Side-chain changes in an antibody Fv designed against ribosomal protein bS6

The target was small ribosomal subunit protein bS6 from Bacillota, with the sequence: MVIYPPNLEEEELEAAKEKLKQTVTDNGGKLGEIKEMGKRRLAYEINNLREGIYQVVNFEAENPDVVNELDRVIKIDDRYVRHLIVNMTKDRKE

The starting Fv, numbered sequentially along each chain, was: VH: EVQLEQSGAELMKPGASVKISCKATGYTSPFNFIEWIKQRPGHSLEWIGEILPLLGESYYNEKVKGKVTFTADASSNTAYMQLSSLTSEDSAVYYCARDEGYLSYWGQGTTLTVSS VL: DIELTQSPATLSVTPGDSVSLSCRASQSVSRYLHWYQQKSHESPRLLIKYASTLESGIPSRFSGSGSGTDFTLSINSVETEDFGVYFCQQGYSAPFTFGGGTKLDIK

Structure prediction before any mutation:
């Protein structure tokens, strides 16, 4: 799950979304379903923001390189407010 | 497939409180919000708010601030909505729905009747 | 809050007719507009997501179009099971508001 600033210009928002997807594919990941969750309130204020644009990105990865690179890329880029990566394999249901 | 089962109909007196449950069965994603929606007879659907069960984070429509409280028990895949200080304006059918960017699955509804 | 205005409020048709239902938003909701059907005494059912994507299991006679502020739900050759109330909902920005509904009645 990734949260974007609510006030990004459309072109910049799309660029941030594309960078996320590219990071997955460049590191051997395979994109799954991407869900656009809309603009929602944050549970607490982050960087003077009270709301953000939520997106859920599913992907498959054979090794931790994708997860580690996603974590690094998201943390250094101000176009990403908050993220959470969950490993579904441990709780996988076929 | 996902199913949402809500608790049964409630008949309440003004000033009381009520807690409505919504239990999800089947496959669930950790990032799905549970939405709560009110429908009074002859009225449209009104968004009450949502909870993200994974984080226990809740968001309320400003119009219902102070009236409604959401909780969730992730171990049982159950979300709860509590309504306090009931009035006749609270008489409605209440739905829970799974939000995946759209409302893909809806509970059967819980009818609340508040009468003196 | 983003207001959704549905028109007409009621539409009376004969089975076999083709119809279009309108939903207009007070500001752009991009493609984040969803359509639901509610039959008497039932929960709403998702028909169309993201303006034009048909939900799995929904008959192909249903279709959606539009973006921004103006959206249309179309039913090609209405069947008797299609009578009920149709709601649009925006998923663009919380609070996620609904339209007032369009009632589809048999003539």
């Amino acid at each position: 799950m990734v949260i974007y600033p609510p006030n990004l210009e459309e072109e910049e928002l799309e660029a941030a979304k594309e960078k996320l997807k590219q990071t997955v594919t460049d590191n051997g990941g395979k994109l799954g379903e991407i869900k656009e969750m809309g603009k929602r309130r944050l549970a607490y204020e982050i960087n003077n923001l009270r709301e953000g644009i939520y997106q859920v990105v599913n992907f498959e990865a054979e090794n931790p390189d994708v997860v580690n690179e996603l974590d690094r890329v998201i943390k250094i880029d101000d176009r990403y407010v908050r993220h959470l990566i969950v490993n579904m394999t441990k709780d996988r249901k076929e | 497939e996902v199913q949402l089962e809500q608790s049964g109909a409630e008949l309440m007196k003004p000033g009381a409180s009520v807690k409505i449950s919504c239990k999800a069965t089947g496959y669930t994603s950790p990032f799905n919000f549970i939405e709560w929606i009110k429908q009074r007879p002859g009225h449209s659907l009104e968004w009450i708010g949502e909870i993200l069960p994974l984080l226990g984070e809740s968001y309320y429509n400003e119009k219902v601030k102070g009236k409604v409280t959401f909780t969730a028990d992730a171990s049982s895949n159950t979300a709860y909505m509590q309504l306090s200080s009931l009035t006749s304006e609270d008489s409605a059918v209440y739905y829970c729905a799974r939000d995946e960017g759209y409302l893909s699955y809806w509970g059967q509804g819980t009818t609340l009747t508040v009468s003196s | 809050d983003i207001e959704l205005t549905q028109s007409p409020a009621t539409l009376s048709v004969t089975p076999g007719d083709s119809v279009s239902l309108s939903c207009r938003a007070s500001q752009s909701v991009s493609r984040y507009l969803h359509w639901y059907q509610q039959k008497s005494h039932e929960s709403p059912r998702l028909l169309i997501k993201y303006a034009s994507t048909l939900e799995s299991g929904i008959p192909s006679r249903f279709s959606g179009s539009g973006s921004g502020t103006d959206f249309t739900l179309s039913i090609n050759s209405v069947e008797t099971e299609d009578f009920g109330v149709y709601f649009c909902q925006q998923g663009y920005s919380a609070p996620f508001t609904f339209g007032g509904g369009t009632k589809l009645d048999i003539k």

All structures and effects on binding described here were computed, and none was measured by experiment.

In the first trial, adding VH p.Phe33Lys and VH p.Tyr102Asn to the starting design, the initial baseline, was predicted to make binding much weaker. VH Phe33, in CDR-H1, had rested against target Met37, Arg40 and Tyr54, whereas VH Tyr102, in CDR-H3, had only grazed target Glu33. The variant could not be placed reliably, but lysine plausibly sacrificed aromatic packing and brought a positive charge beside the arginine.

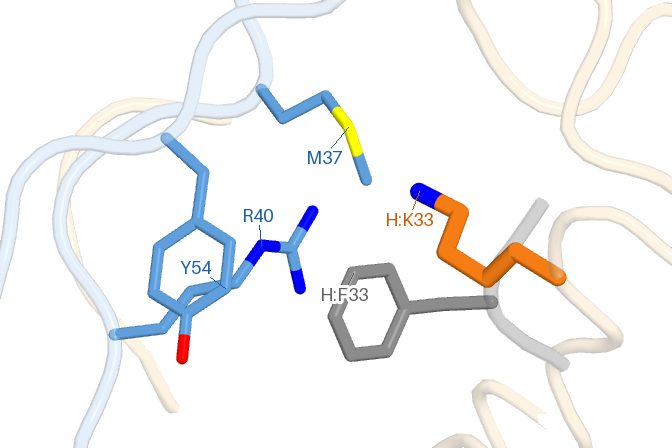
VH p.Phe33Lys is shown with target Met37, Arg40 and Tyr54, with the old side chain gray, the new one orange and the target residues blue. In every panel, a dashed line is a polar contact in that particular model; the discussion ignores those that don't recur across predictions.

For predicted binding, VH p.Phe33Tyr with VL p.Ser93Asp was harmful. VL Ser93, in CDR-L3, had lightly touched target Lys39. No dependable complex emerged, so it remained unclear whether the added hydroxyl fitted poorly among target Met37, Arg40 and Tyr54 or the aspartate was responsible.

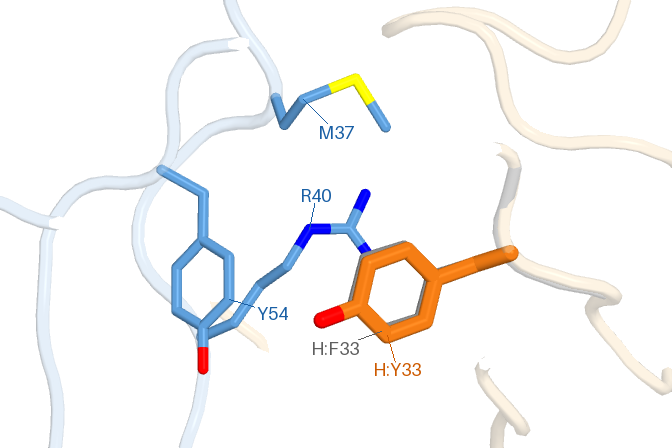
VH p.Phe33Tyr is shown with target Met37, Arg40 and Tyr54.

Introduced together, VH p.Pro30Glu, p.Phe31Glu and p.Gly101Ile were a large setback for modelled binding. In CDR-H1, VH Pro30 had lain against target Val86 and Met88, and VH Phe31 against target Met1, Val56, Leu84 and Val86. The new arrangement was uncertain, but carboxylates probably suited this hydrophobic patch poorly. Isoleucine may also have crowded target Glu36 and Met37, which VH Gly101 had skimmed.

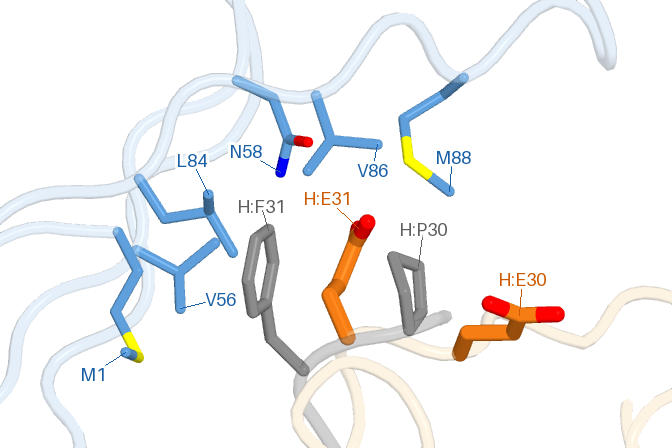
VH p.Phe31Glu and p.Pro30Glu are shown with target Met1, Val56, Asn58, Leu84, Val86 and Met88.

The CDR3 changes VH p.Gly101Asn and VL p.Phe96Tyr weakened computed binding. They put a polar side chain near target Glu36 and Met37 and a hydroxyl on the ring that had contacted target Arg40. Without a trustworthy structure, neither could be singled out.

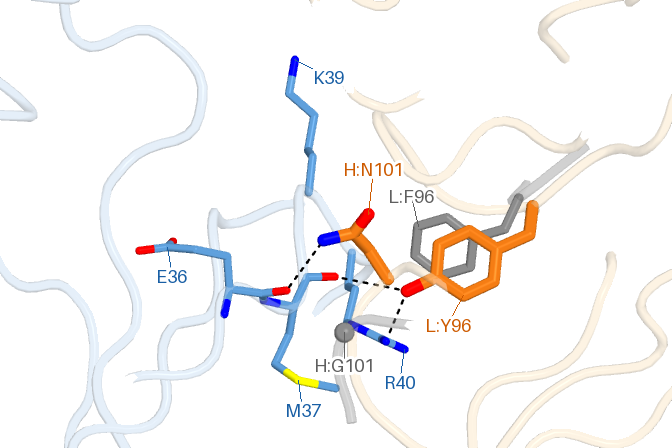
VL p.Phe96Tyr and VH p.Gly101Asn are shown with target Glu36, Met37, Lys39 and Arg40.

The variant with VH p.Tyr27Val and p.Gly101Ser, set against the baseline, was a weaker predicted binder. Valine lost the tyrosine's slight contact with target Met88, while serine touched the target only lightly. Nearby, VH Asp99 switched its salt bridge from target Arg40 to Lys35. That lysine gained a hydrogen bond from VH Asn32 but lost its bridge to VH Glu100, suggesting an unfavorable rearrangement of CDR-H3.

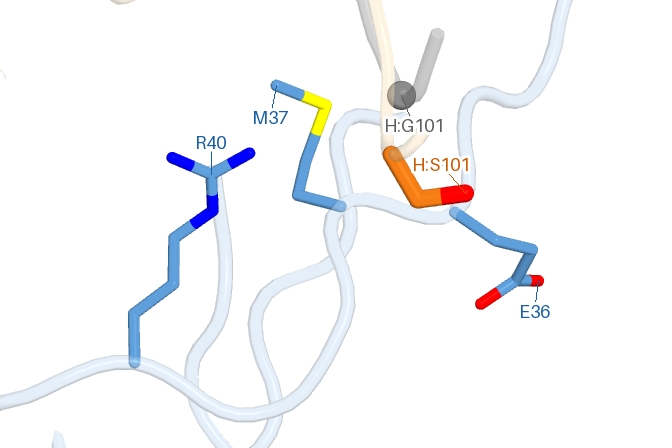
VH p.Gly101Ser is shown with target Glu36, Met37 and Arg40.

Carrying VH p.Glu100Ala and VL p.Ser93Glu, the Fv was expected to bind less readily. Alanine could not reproduce the salt bridge from VH Glu100 to target Lys35, and a new acid near target Lys39 apparently did not compensate, although the complex was too uncertain to inspect.

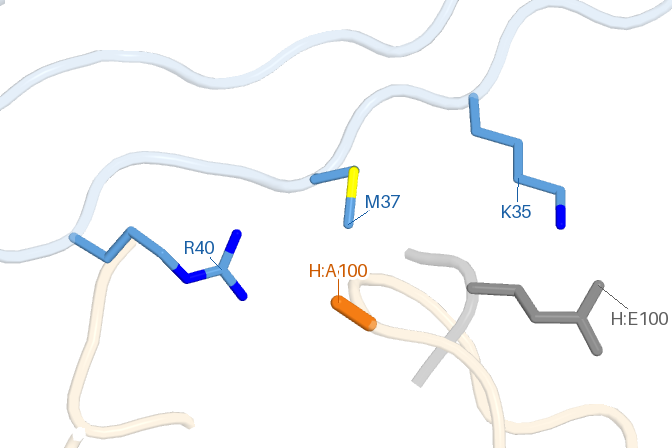
VH p.Glu100Ala is shown with target Lys35, Met37 and Arg40.

Adding VH p.Pro30Gly and VL p.Phe96Asn was predicted to make binding weaker. Glycine gave up the proline's packing against target Val86 and Met88, keeping only a glancing contact with the latter. Asparagine scarcely reached target Arg40, against which the aromatic ring had rested.

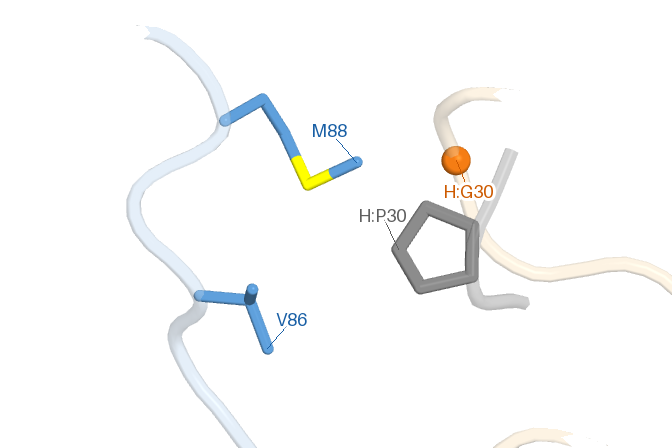
VH p.Pro30Gly is shown with target Val86 and Met88.

For modelled binding, VH p.Pro30Gly with VL p.Ala94Thr was beneficial, and both entered the baseline. The glycine behaved as before. VL Thr94, in CDR-L3, kept the main-chain hydrogen bond to target Lys39, and its larger side chain added packing against target Arg40. Because this trial and the previous one shared the glycine, their difference lay in VL, probably in how well that arginine was covered.

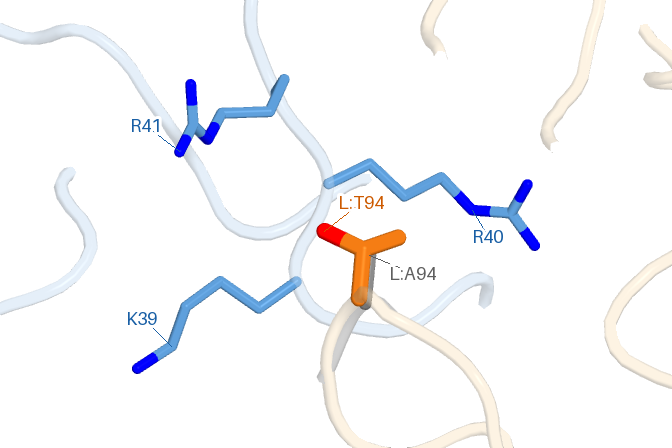
VL p.Ala94Thr is shown with target Lys39, Arg40 and Arg41.

Introduced into this baseline, VH p.Gly30Leu and p.Leu54Thr were a setback for predicted binding. VH Leu30 reached target Val86, but VH Thr54, in CDR-H2, lost a light contact with target Leu84. VH Phe33 also parted from target Met37, and VH Tyr59 from target Leu42 and Ala43, losses that seemingly outweighed the gain.

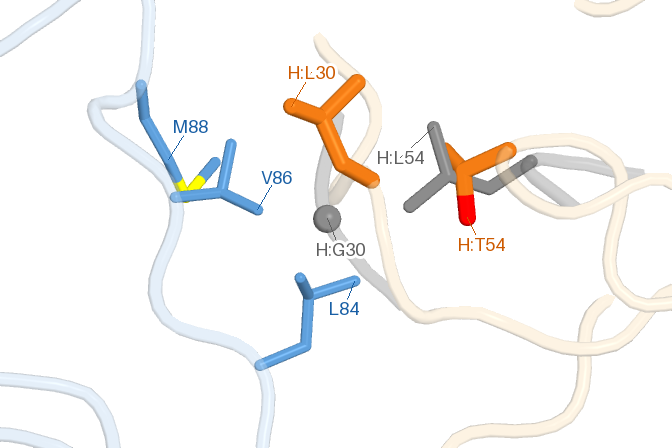
VH p.Gly30Leu and p.Leu54Thr are shown with target Leu84, Val86 and Met88.

The loop changes VH p.Phe33Ile and VL p.Tyr92Arg greatly weakened computed binding. No reliable structure resulted. Branched isoleucine may have been a poor substitute for a flat ring against target Met37, Arg40 and Tyr54. VL Tyr92 had bonded to target Lys39 through the main chain, and arginine there could have introduced charge repulsion.

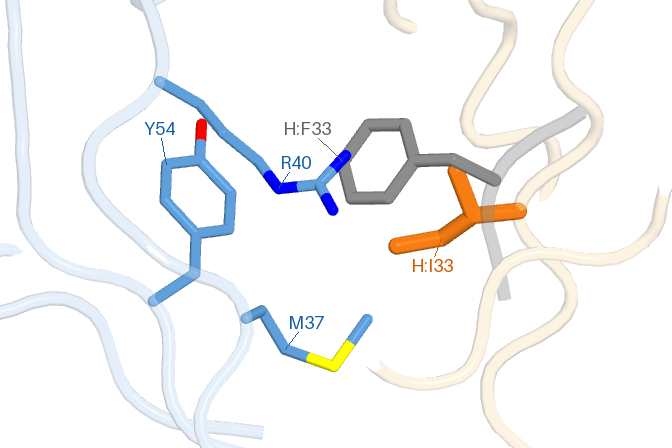
VH p.Phe33Ile is shown with target Met37, Arg40 and Tyr54.

The variant with VH p.Asn32Asp and p.Asp99Ser was a weaker predicted binder than the baseline. VH position 32, previously without a stable contact, gained a salt bridge to target Lys35, but VH Ser99 offered target Arg40 only a hydrogen bond in place of a salt bridge. VH Tyr59 again left target Leu42 and Ala43. Poorer neutralization of the arginine was one likely cost.

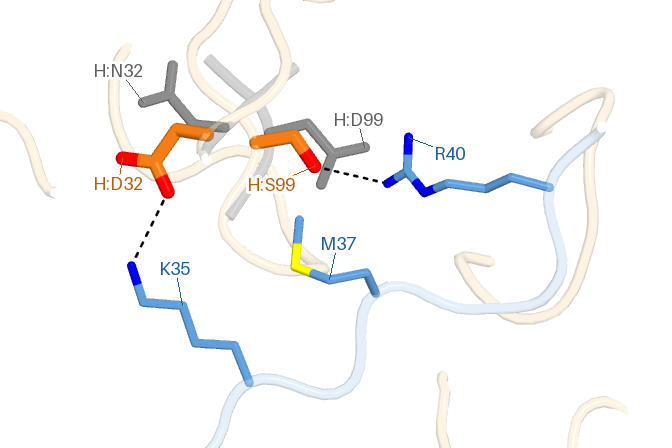
VH p.Asp99Ser and p.Asn32Asp are shown with target Lys35, Met37 and Arg40.

With VH p.Tyr59Phe and VL p.Phe96Trp, the Fv was expected to bind far more readily, and it became the baseline. VH Phe59, in CDR-H2, still lay along target Arg41, Leu42 and Ala43, without the tyrosine's hydrogen bonding to their backbone. VL Trp96 kept the contact with target Arg40, where a broader, electron-rich ring could favor a cation–π interaction. The contacts alone did not explain so large a gain, and neither change was tested separately.

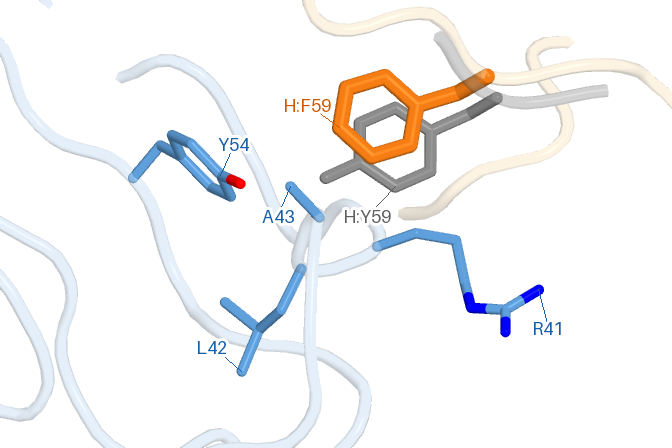
VH p.Tyr59Phe is shown with target Arg41, Leu42, Ala43 and Tyr54.

Adding VH p.Leu54Ile and p.Glu100Gly was predicted to make binding much weaker. Isoleucine firmed up a marginal contact with target Val86. Glycine, however, lost both the packing and the salt bridge with target Lys35, and VH Asp99 lost its bridge to target Arg40, perhaps because CDR-H3 had become more flexible.

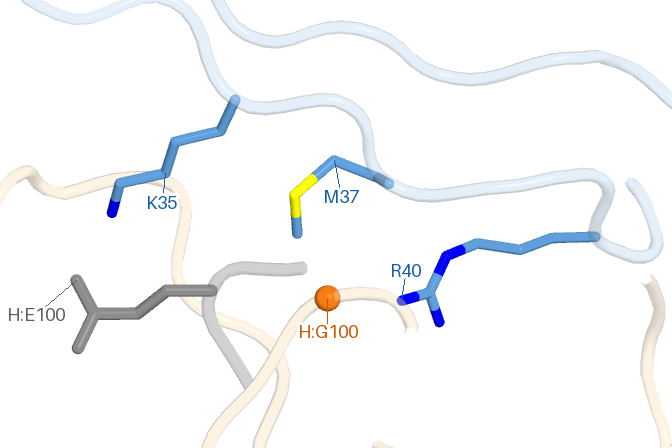
VH p.Glu100Gly is shown with target Lys35, Met37 and Arg40.

For computed binding, the combination of VH p.Asn32Asp, p.Leu54Ile and p.Leu103Ile was beneficial, and all were carried forward. VH Ile54 again settled against target Val86, while VH position 103 remained without a stable target contact. VH Asp32 took over the salt bridge to target Lys35 from VH Glu100, which still lay against that lysine. The gain came despite like charges approaching, VH Arg98 to target Lys35 and VH Glu100 to target Glu33. It suggested that the earlier setbacks involving VH Asp32 and Ile54 had arisen from their partner changes at VH positions 99 and 100.

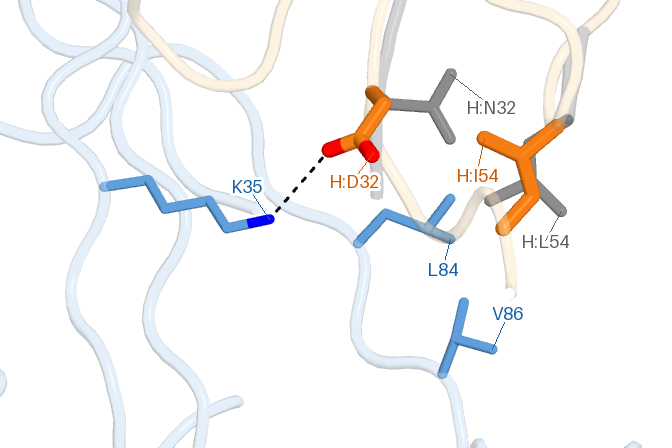
VH p.Leu54Ile and p.Asn32Asp are shown with target Lys35, Leu84 and Val86.

Introduced into the updated baseline, VH p.Leu52Phe and VL p.Gly91Asp were a large setback for modelled binding. VH Leu52, in CDR-H2, had contacted target Met1, and VL Gly91, in CDR-L3, had just reached target Gly38. Either site may have lacked room for a larger residue, but the variant gave no dependable structure.

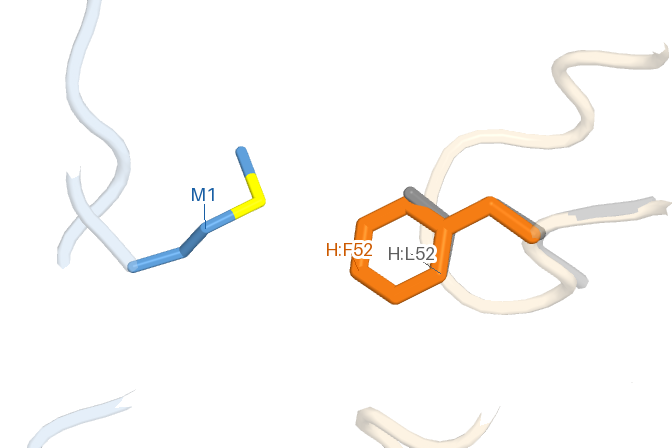
VH p.Leu52Phe is shown with target Met1.

The VH changes p.Thr28Val and p.Phe59Ile sharply weakened predicted binding. Valine lost only a faint contact with target Met88. Isoleucine kept target Arg41 but no longer covered target Leu42 and Ala43, which seemed the more serious loss.

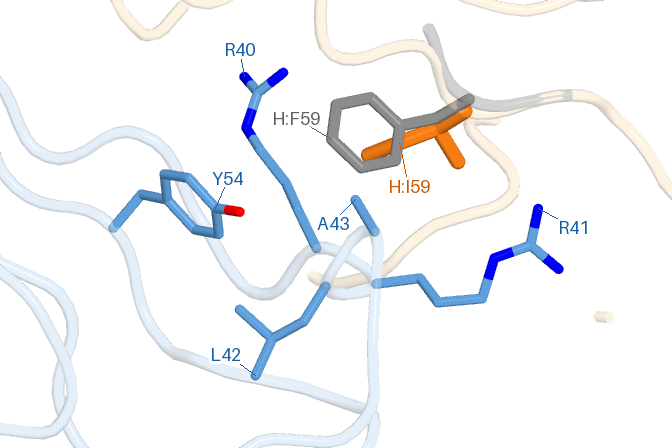
VH p.Phe59Ile is shown with target Arg40, Arg41, Leu42, Ala43 and Tyr54.

The variant with VH p.Leu52Phe and p.Phe59Leu, set against the baseline, was a far weaker predicted binder. VH Phe52 retained target Met1, but VH Leu59, like isoleucine, reached only target Arg41, suggesting that spanning this stretch required a ring. VH Ile54 also lost target Val86, and the salt bridge to target Lys35 reverted from VH Asp32 to Glu100. A new hydrogen bond from VL Thr94 to the backbone of target Arg41 evidently did not compensate.

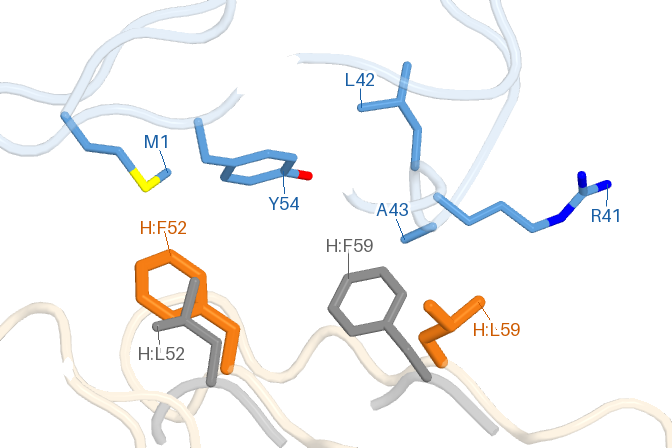
VH p.Phe59Leu and p.Leu52Phe are shown with target Met1, Arg41, Leu42, Ala43 and Tyr54.

The best design combined VH p.Pro30Gly, p.Asn32Asp, p.Leu54Ile, p.Tyr59Phe and p.Leu103Ile with VL p.Ala94Thr and p.Phe96Trp. It had a confidently modelled interface and was predicted to bind far better than the starting Fv. Its sequence was: VH: EVQLEQSGAELMKPGASVKISCKATGYTSGFDFIEWIKQRPGHSLEWIGEILPILGESFYNEKVKGKVTFTADASSNTAYMQLSSLTSEDSAVYYCARDEGYISYWGQGTTLTVSS VL: DIELTQSPATLSVTPGDSVSLSCRASQSVSRYLHWYQQKSHESPRLLIKYASTLESGIPSRFSGSGSGTDFTLSINSVETEDFGVYFCQQGYSTPWTFGGGTKLDIK

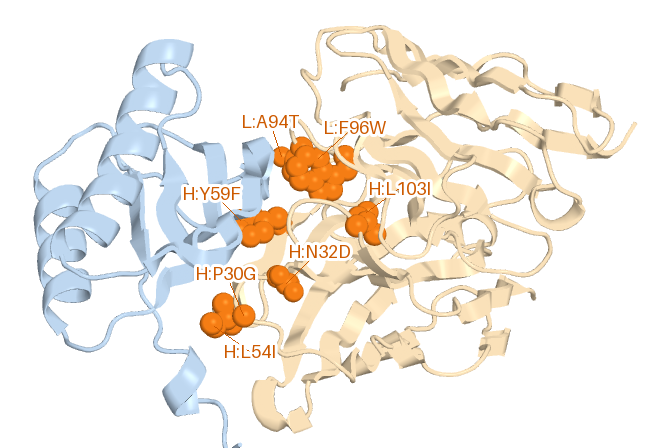
The final complex is shown with the target pale blue, the Fv pale orange and the side chains that differ from the start as orange spheres.

Overall, the predictions favored surrounding target Arg40 with acids (VH Glu35, Glu50 and Asp99) and close-packed side chains (VH Phe33, VL Thr94 and VL Trp96). They also favored phenylalanine at VH position 59 along target Arg41 to Ala43, and nonpolar VH Phe31, Leu52, Ile54 and Leu55 over the patch formed by target Met1, Val56, Leu84 and Val86. Target Lys35 was best served by VH Asp32 with Glu100 retained, while VL positions 92 and 94 held target Lys39 through the main chain. Since changes were always combined, the features to avoid could only be inferred: replacing VH Phe33, even with tyrosine, removing the rings at VH 59 or VL 96, placing charge on the hydrophobic patch, removing the acids at VH 99 or 100, and enlarging VH Leu52, VH Gly101 or VL Gly91.